# Minibinder designs against a Saccharibacillus endophyticus Rpn family protein

The target was an Rpn family recombination-promoting nuclease/putative transposase from Saccharibacillus endophyticus, possibly a single domain of it.

Target sequence: MRAIRLKLPGFLIRCGADNPKFGIIKKEKIGAECQLINIEMQLFNKYDIEKRTLFYWSRRYGAQLSEGDPYQTLKKCATIHILNYSALPNQQVHNVFHLREDRSAITLIDDLEIHFLELSKLSDTLPNDGGLENGLWFLNGIELEHWEALKKSLETC

Starting 65-residue minibinder: EKKIKVFTRVQRGDKYVEGEADFDIDKNTIENITITVNDDDDDDDEVERMKLMVKLIFKIVKYIL

The site combined a target strand, around Leu36 to Met41, with a largely hydrophobic helical surface including Leu132, Leu139 and Ile142. The binder's first strand paired with that strand, and its helix lay against the hydrophobic surface.

All structures were computed, and every binding outcome was inferred from them without measurement. Each design was built on and compared with the best one so far, called the parent sequence.

## 1. K2F+L56M+I60V

Variant K2F+L56M+I60V was predicted to be affinity-preserving and was not kept. In the binder's helix, Met56 traded target Leu139 for Ile142, while the smaller Val60 left target Gly135 and Leu136 for Leu139. Phe2, in a loop, only grazed the target. The pose shifted, apparently rearranging the hydrophobic packing without improving it.

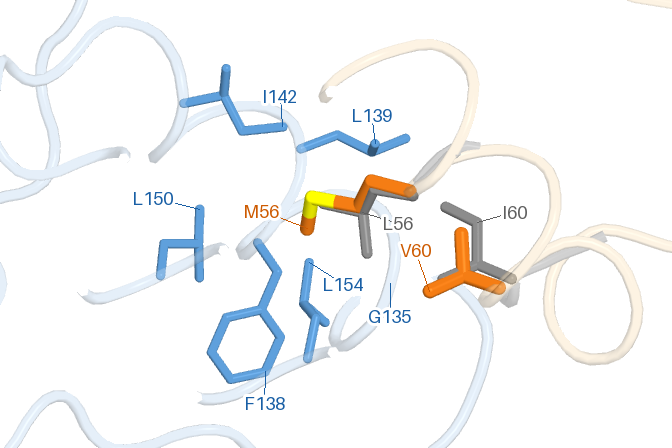
L56M+I60V near target Phe138, Leu139 and Ile142, with the old binder overlaid on the new pose, old side chains gray, new ones orange and target residues blue. Dashes in these pictures mark polar contacts in a single prediction; the text follows the consensus of the predictions, so the two can differ.

## 2. R9N+D42Y

With R9N+D42Y, predicted binding stayed put, as did the parent sequence. Binder Asn9 made the same backbone hydrogen bonds to target Ile39 and Met41 as arginine had, suggesting that the pairing did not need a positive side chain. In a binder loop, Asp42 had brushed target Arg2, and Tyr42 found no lasting partner.

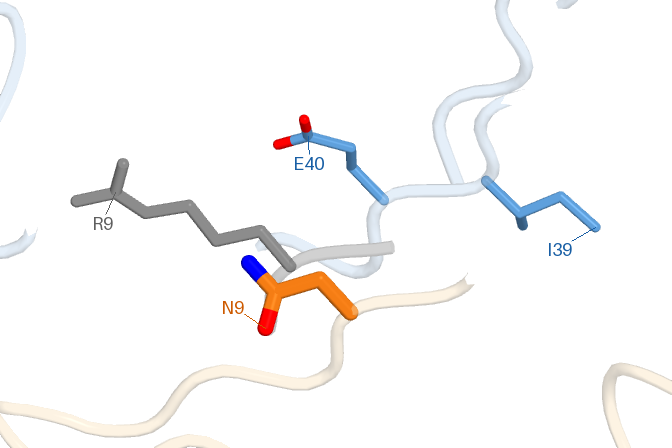
R9N beside target Ile39 and Glu40.

## 3. K5L+L56I

For the binder in complex with the target, K5L+L56I was a predicted affinity-enhancing change, and it became the parent sequence. Binder Lys5 had packed on target Leu36 and paired with Ile37. Leu5 added packing on target Cys34 and a backbone hydrogen bond to Gln35, so a nonpolar side chain may have helped extend the sheet. In the helix, Ile56 kept target Leu139 and exchanged Phe138 and Leu154 for Ile142. The substitutions were not tested separately.

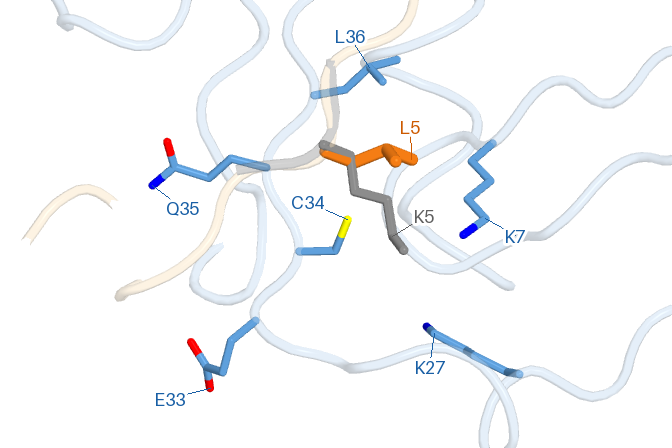
K5L beside target Cys34, Gln35 and Leu36.

## 4. Q11N+R12W+Y63E

As a result of Q11N+R12W+Y63E, predicted affinity decreased sharply, and the design was dropped. Binder Asn11 hydrogen-bonded to target Glu40 but lost glutamine's backbone pairing with Met41 and Leu43. Trp12 still touched target Leu43, without arginine's Phe44 contact or salt bridge to Glu143. Glu63 kept tyrosine's contacts with target Gly131 and Leu132, placing a charge against a nonpolar patch. Fraying at the strand's end was a plausible cause, though any of these substitutions could have contributed.

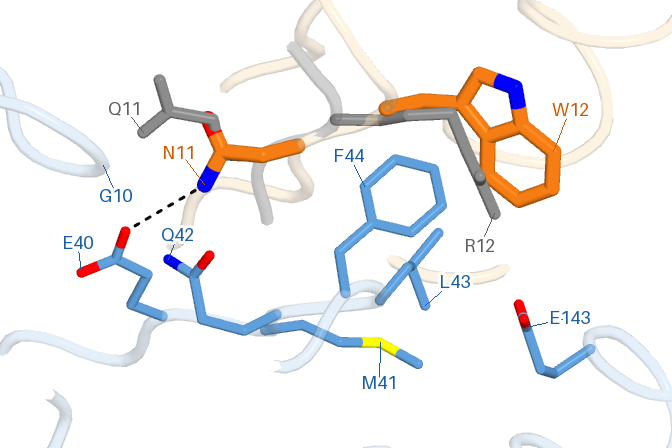
Q11N+R12W near target Glu40, Met41, Leu43 and Glu143.

## 5. T8V

The modelling suggested that T8V strengthened binding, and it was carried forward. Both threonine and valine at this binder strand position packed on target Ile39, so the contacts alone did not explain the gain. Valine replaces a hydroxyl with a methyl while keeping the branched shape that strands favor, which probably suited this hydrophobic neighbor. The gain came despite binder Arg49 losing its salt bridge to target Glu145.

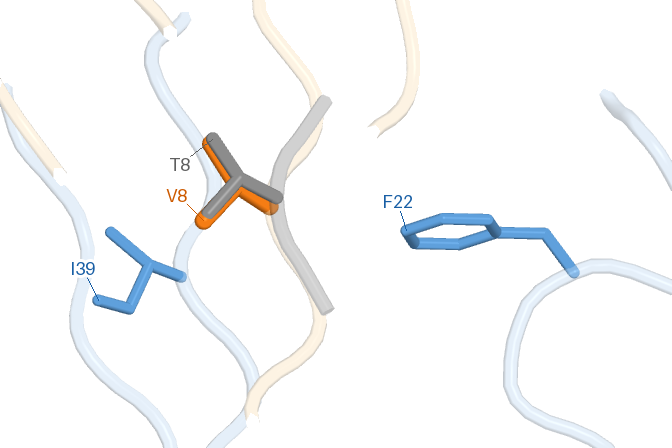
T8V with target Phe22 and Ile39.

## 6. K3I+I4A+T36K

Variant K3I+I4A+T36K was predicted to be affinity-enhancing and became the parent sequence. Binder Lys3 had only skimmed the target, whereas Ile3 formed backbone hydrogen bonds with target Glu33 and Gln35. Ala4 retained isoleucine's contacts with target Gln35 and Ile37. On the binder's fourth strand, Lys36 reached target Phe22, where threonine had made little contact with anything. Longer strand pairing in the shifted pose was a likely benefit, but no substitution was isolated.

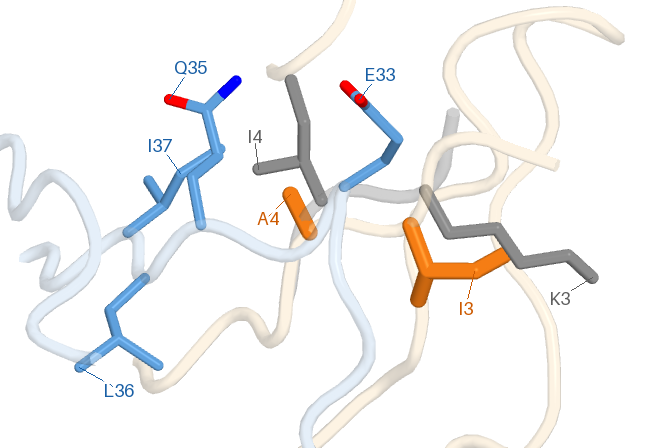
K3I+I4A along target Glu33, Gln35 and Ile37.

## 7. M53K

With M53K alone, predicted binding stayed level, and the substitution was not kept at this stage. In the binder's helix, Lys53 preserved methionine's packing on target Met41, Leu139, Ile142 and Glu143, and added a salt bridge to Glu143. Lysine's long carbon chain can stand in for methionine, but the cost of partly burying a charge may have offset the new bridge.

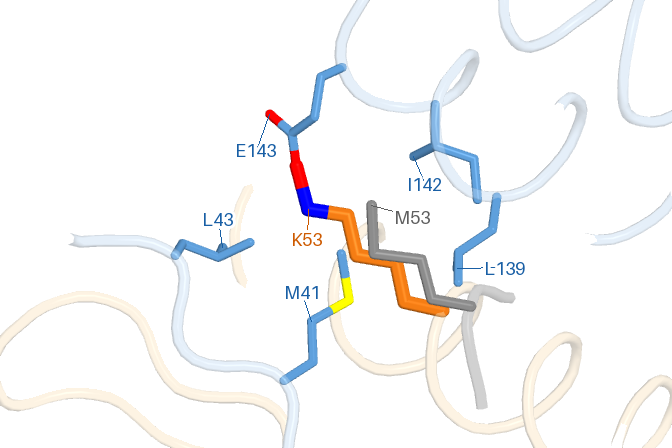
M53K among target Met41, Leu139, Ile142 and Glu143.

## 8. D39A

In the modelled complex, D39A was an affinity-neutral change and was set aside. Neither aspartate nor alanine held a steady target contact from this binder loop, so the charge probably mattered little there.

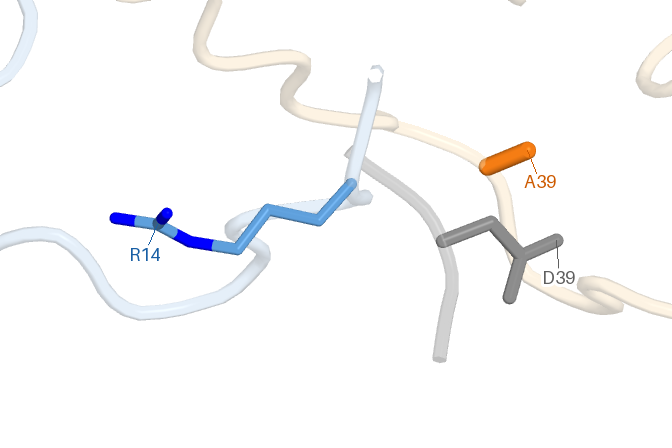
D39A with target Arg14.

## 9. A4I+L5K+Y63F

As a result of A4I+L5K+Y63F, computed affinity decreased, and the parent sequence was retained. Binder Lys5 lost leucine's packing on target Ile25 and Cys34 and its backbone bond to Gln35. Binder Ile3 also came unpaired from target Glu33 and Gln35. Ile4 and Phe63 touched the same target residues as their predecessors. The start of the strand thus seemed to have peeled away, with the reversions at positions 4 and 5 the likeliest causes.

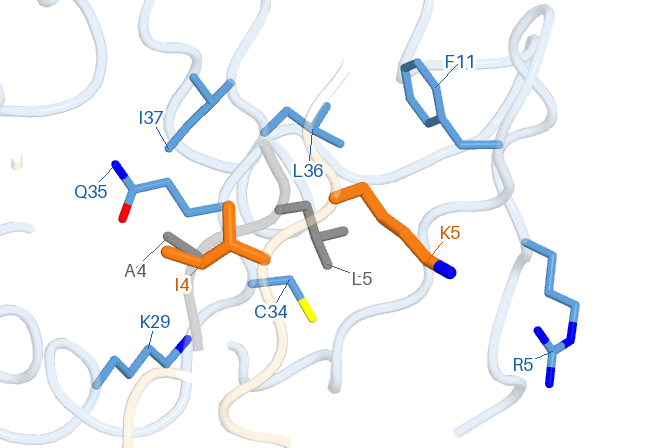
A4I+L5K near target Cys34, Gln35, Leu36 and Ile37.

## 10. A4S+R12K+D22E

The prediction was that A4S+R12K+D22E left binding unchanged, so it was not adopted. Binder Ser4 sat on target Gln35 and Ile37 as alanine had. Lys12 kept target Leu43 and gained Phe44 but lacked arginine's salt bridge to Glu143, suggesting that this bridge was dispensable. Binder position 22 made no steady contact with either acidic side chain.

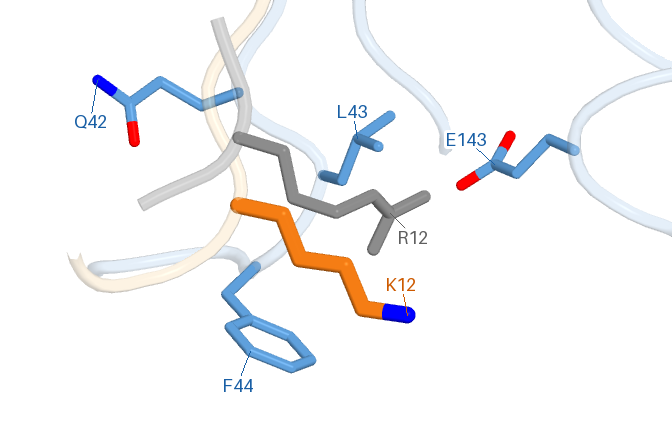
R12K near target Leu43, Phe44 and Glu143.

## 11. D22I+M53K+I64F

Variant D22I+M53K+I64F was predicted to be affinity-enhancing and was taken as the parent sequence. On the binder's second strand, Ile22 packed on target Phe22 and Ile25, a hydrophobic patch that aspartate had left unused. Near the helix end, Phe64 kept target Ile80 and Leu117 and exchanged His115 for His94 and Leu132. Lys53 again bridged to target Glu143, and the pose shifted to let binder Glu1 pair with target Lys29. Since M53K alone had been neutral, the new hydrophobic packing was the more likely source of the gain.

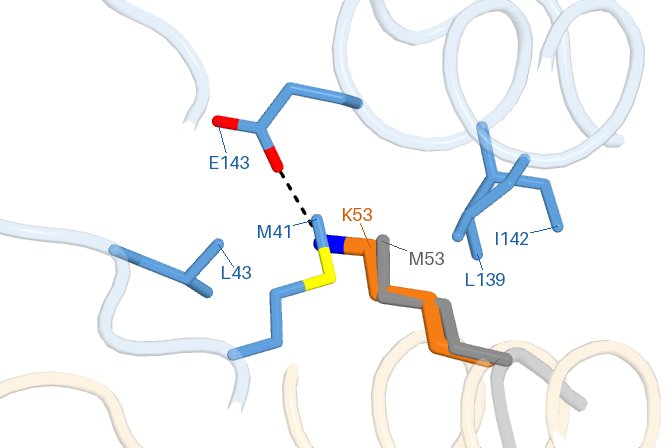
M53K beside target Met41, Leu139, Ile142 and Glu143.

## 12. R9E+Q11P+E18I

With R9E+Q11P+E18I, predicted binding went down steeply, and the design was discarded. Binder Glu9 lost arginine's backbone bonds to target Ile39 and Met41 and sat near the like charge of Glu143. Pro11 lost glutamine's pairing with target Met41 and Leu43, consistent with proline having no backbone NH to donate. Binder position 18 stayed off the target. Broken pairing and charge repulsion may both have contributed.

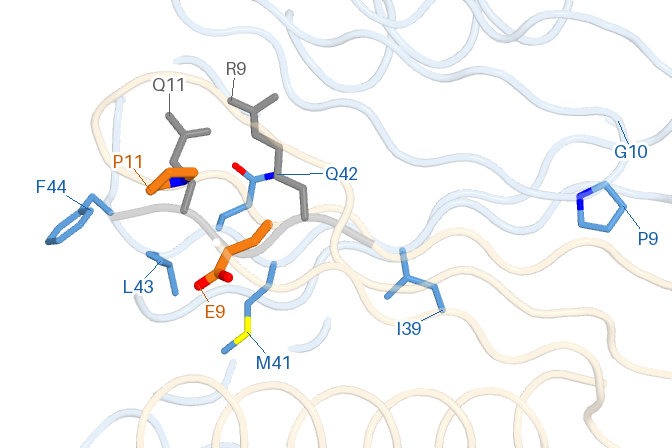
R9E+Q11P along target Ile39, Met41 and Leu43.

## 13. L5K+K53M+I56L

For the modelled complex, L5K+K53M+I56L was an affinity-reducing change and was not kept. Binder Lys5 held its backbone bonds this time but lost leucine's packing on target Phe22 and Leu36. Met53 gave up the salt bridge to target Glu143, and Leu56 traded target Ile142 and Leu154 for Phe138. Together with designs 3 and 9, this suggested a preference for leucine over lysine at position 5, although that substitution was never made alone.

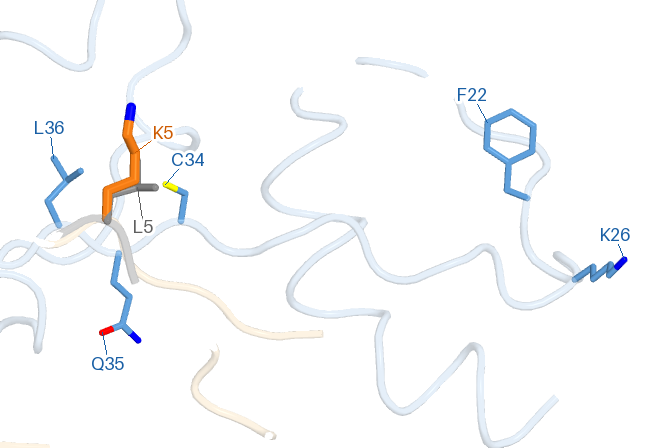
L5K near target Phe22, Cys34 and Leu36.

## 14. K2R+Y63F

After K2R+Y63F, predicted affinity held, and the parent sequence stood. Binder Arg2 rested on target Glu33 as lysine had, keeping the same charge. Phe63 matched tyrosine's packing on target Gly131 and Leu132, so the hydroxyl appeared to add little.

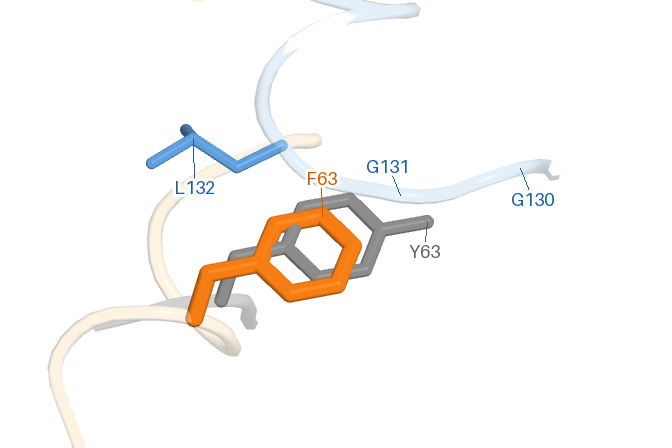
Y63F against target Gly131 and Leu132.

## 15. E1F+E48A+Y63F

The models indicated that E1F+E48A+Y63F left binding unchanged, and it was passed over. Binder Phe1 gave up glutamate's salt bridge to target Lys29 and only brushed Ala32 and Glu33. An exposed charge pair at a chain end is often worth little, which may explain the tolerance. Helix position 48 remained clear of the target, and Phe63 kept the ring's usual contacts.

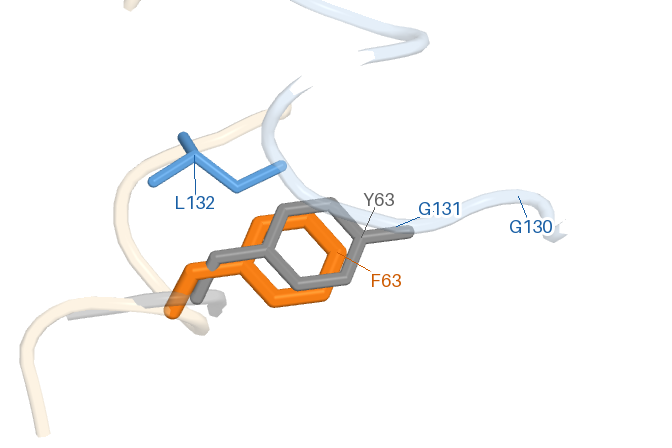
Y63F beside target Gly130, Gly131 and Leu132.

## 16. E48I+Y63F

Variant E48I+Y63F was predicted to be affinity-preserving and was not carried forward. Unlike glutamate, binder Ile48 grazed target Trp147, probably too lightly for its hydrophobic surface to help. Phe63 again took tyrosine's place on target Gly131 and Leu132.

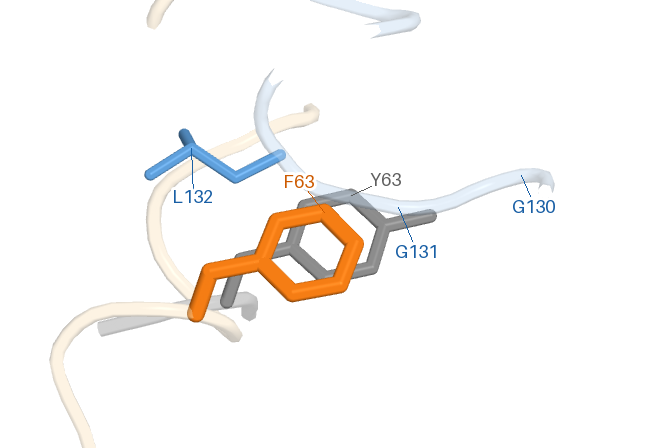
Y63F with target Gly130, Gly131 and Leu132.

## 17. R9E+F64W

With R9E+F64W, predicted binding fell sharply, and the design was rejected. Binder Glu9 retained the backbone bonds to target Ile39 and Met41. Trp64 kept phenylalanine's contacts with target Ile80, Leu117 and Leu132, trading His94 for Ile39. Some contacts elsewhere lapsed, including binder Val10 on target Met41, but these changes hardly explained so large a drop. The bigger ring may have crowded its pocket, or a negative charge at position 9, shared with design 12, may have been unfavorable.

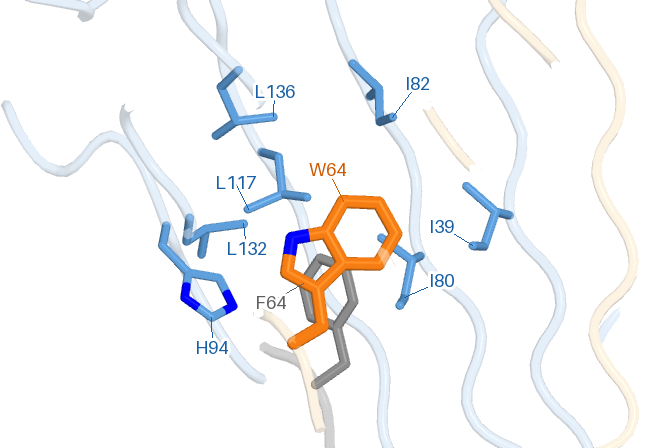
F64W among target Ile39, Ile80, His94, Leu117 and Leu132.

## 18. E1M+R49H

In the computed complex, E1M+R49H was an affinity-neutral change and was not adopted. Binder Met1 lost the salt bridge to target Lys29. In the helix, Arg49 had packed on target Ile142 and Trp147, whereas His49 packed on Ile142, Glu143 and Leu144 and hydrogen-bonded to the Ile142 backbone. Binder Arg12 lost its bridge to target Glu143, and the gains and losses apparently balanced.

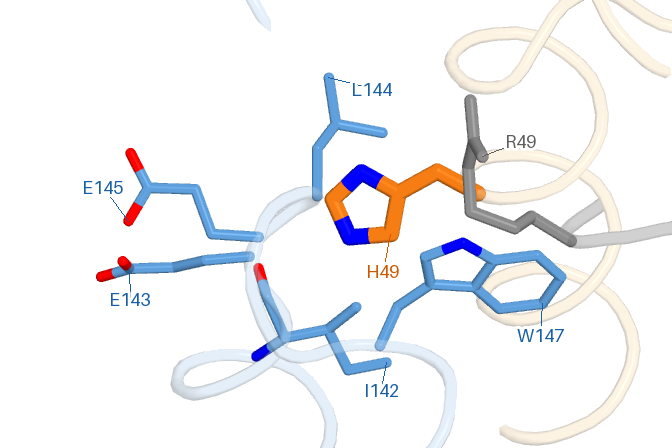
R49H near target Ile142, Glu143, Leu144 and Trp147.

## Final design

Design 11 was the best overall, with a confidently modelled interface and far better predicted binding than the start. It carried K3I+I4A+K5L+T8V+D22I+T36K+M53K+L56I+I64F.

Final sequence: EKIALVFVRVQRGDKYVEGEAIFDIDKNTIENITIKVNDDDDDDDEVERMKLKVKIIFKIVKYFL

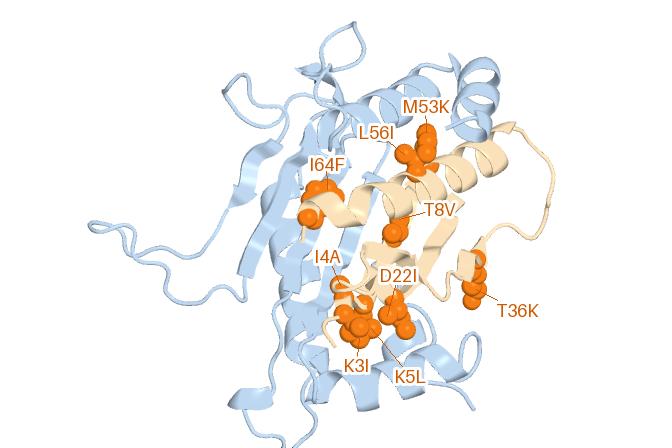
The whole final complex, with the target pale blue, the binder pale orange and side chains that differ from the start as orange spheres.

## What the predictions favored

The predictions favored long backbone pairing, from binder positions 3 to 11 along target Glu33 to Leu43, supported by nonpolar side chains. Valine at position 8, against target Ile39, was the only substitution to help when made alone. Ile3, Leu5 and Ile22 arrived in improved combinations, with the latter pair covering the area around target Phe22. A small residue sufficed at position 4.

On the binder's helix, the models favored hydrophobic residues at 56, 57 and 60 facing target Ile39, Ile82 and the Leu132 to Ile142 surface, and phenylalanine at 64 against target Ile80 and Leu117. Position 53 accepted methionine or lysine, and 63 either tyrosine or phenylalanine. Salt bridges from positions 1, 12 and 53 appeared optional, and changes at 39, 42 and 48 offered little.

The predictions argued against lysine at binder position 5, glutamate at 9, and asparagine or proline at 11, where pairing broke. Tryptophan at 12 or 64 and glutamate at 63 were also suspect. All of these were tried only in combinations, so their individual costs remained uncertain.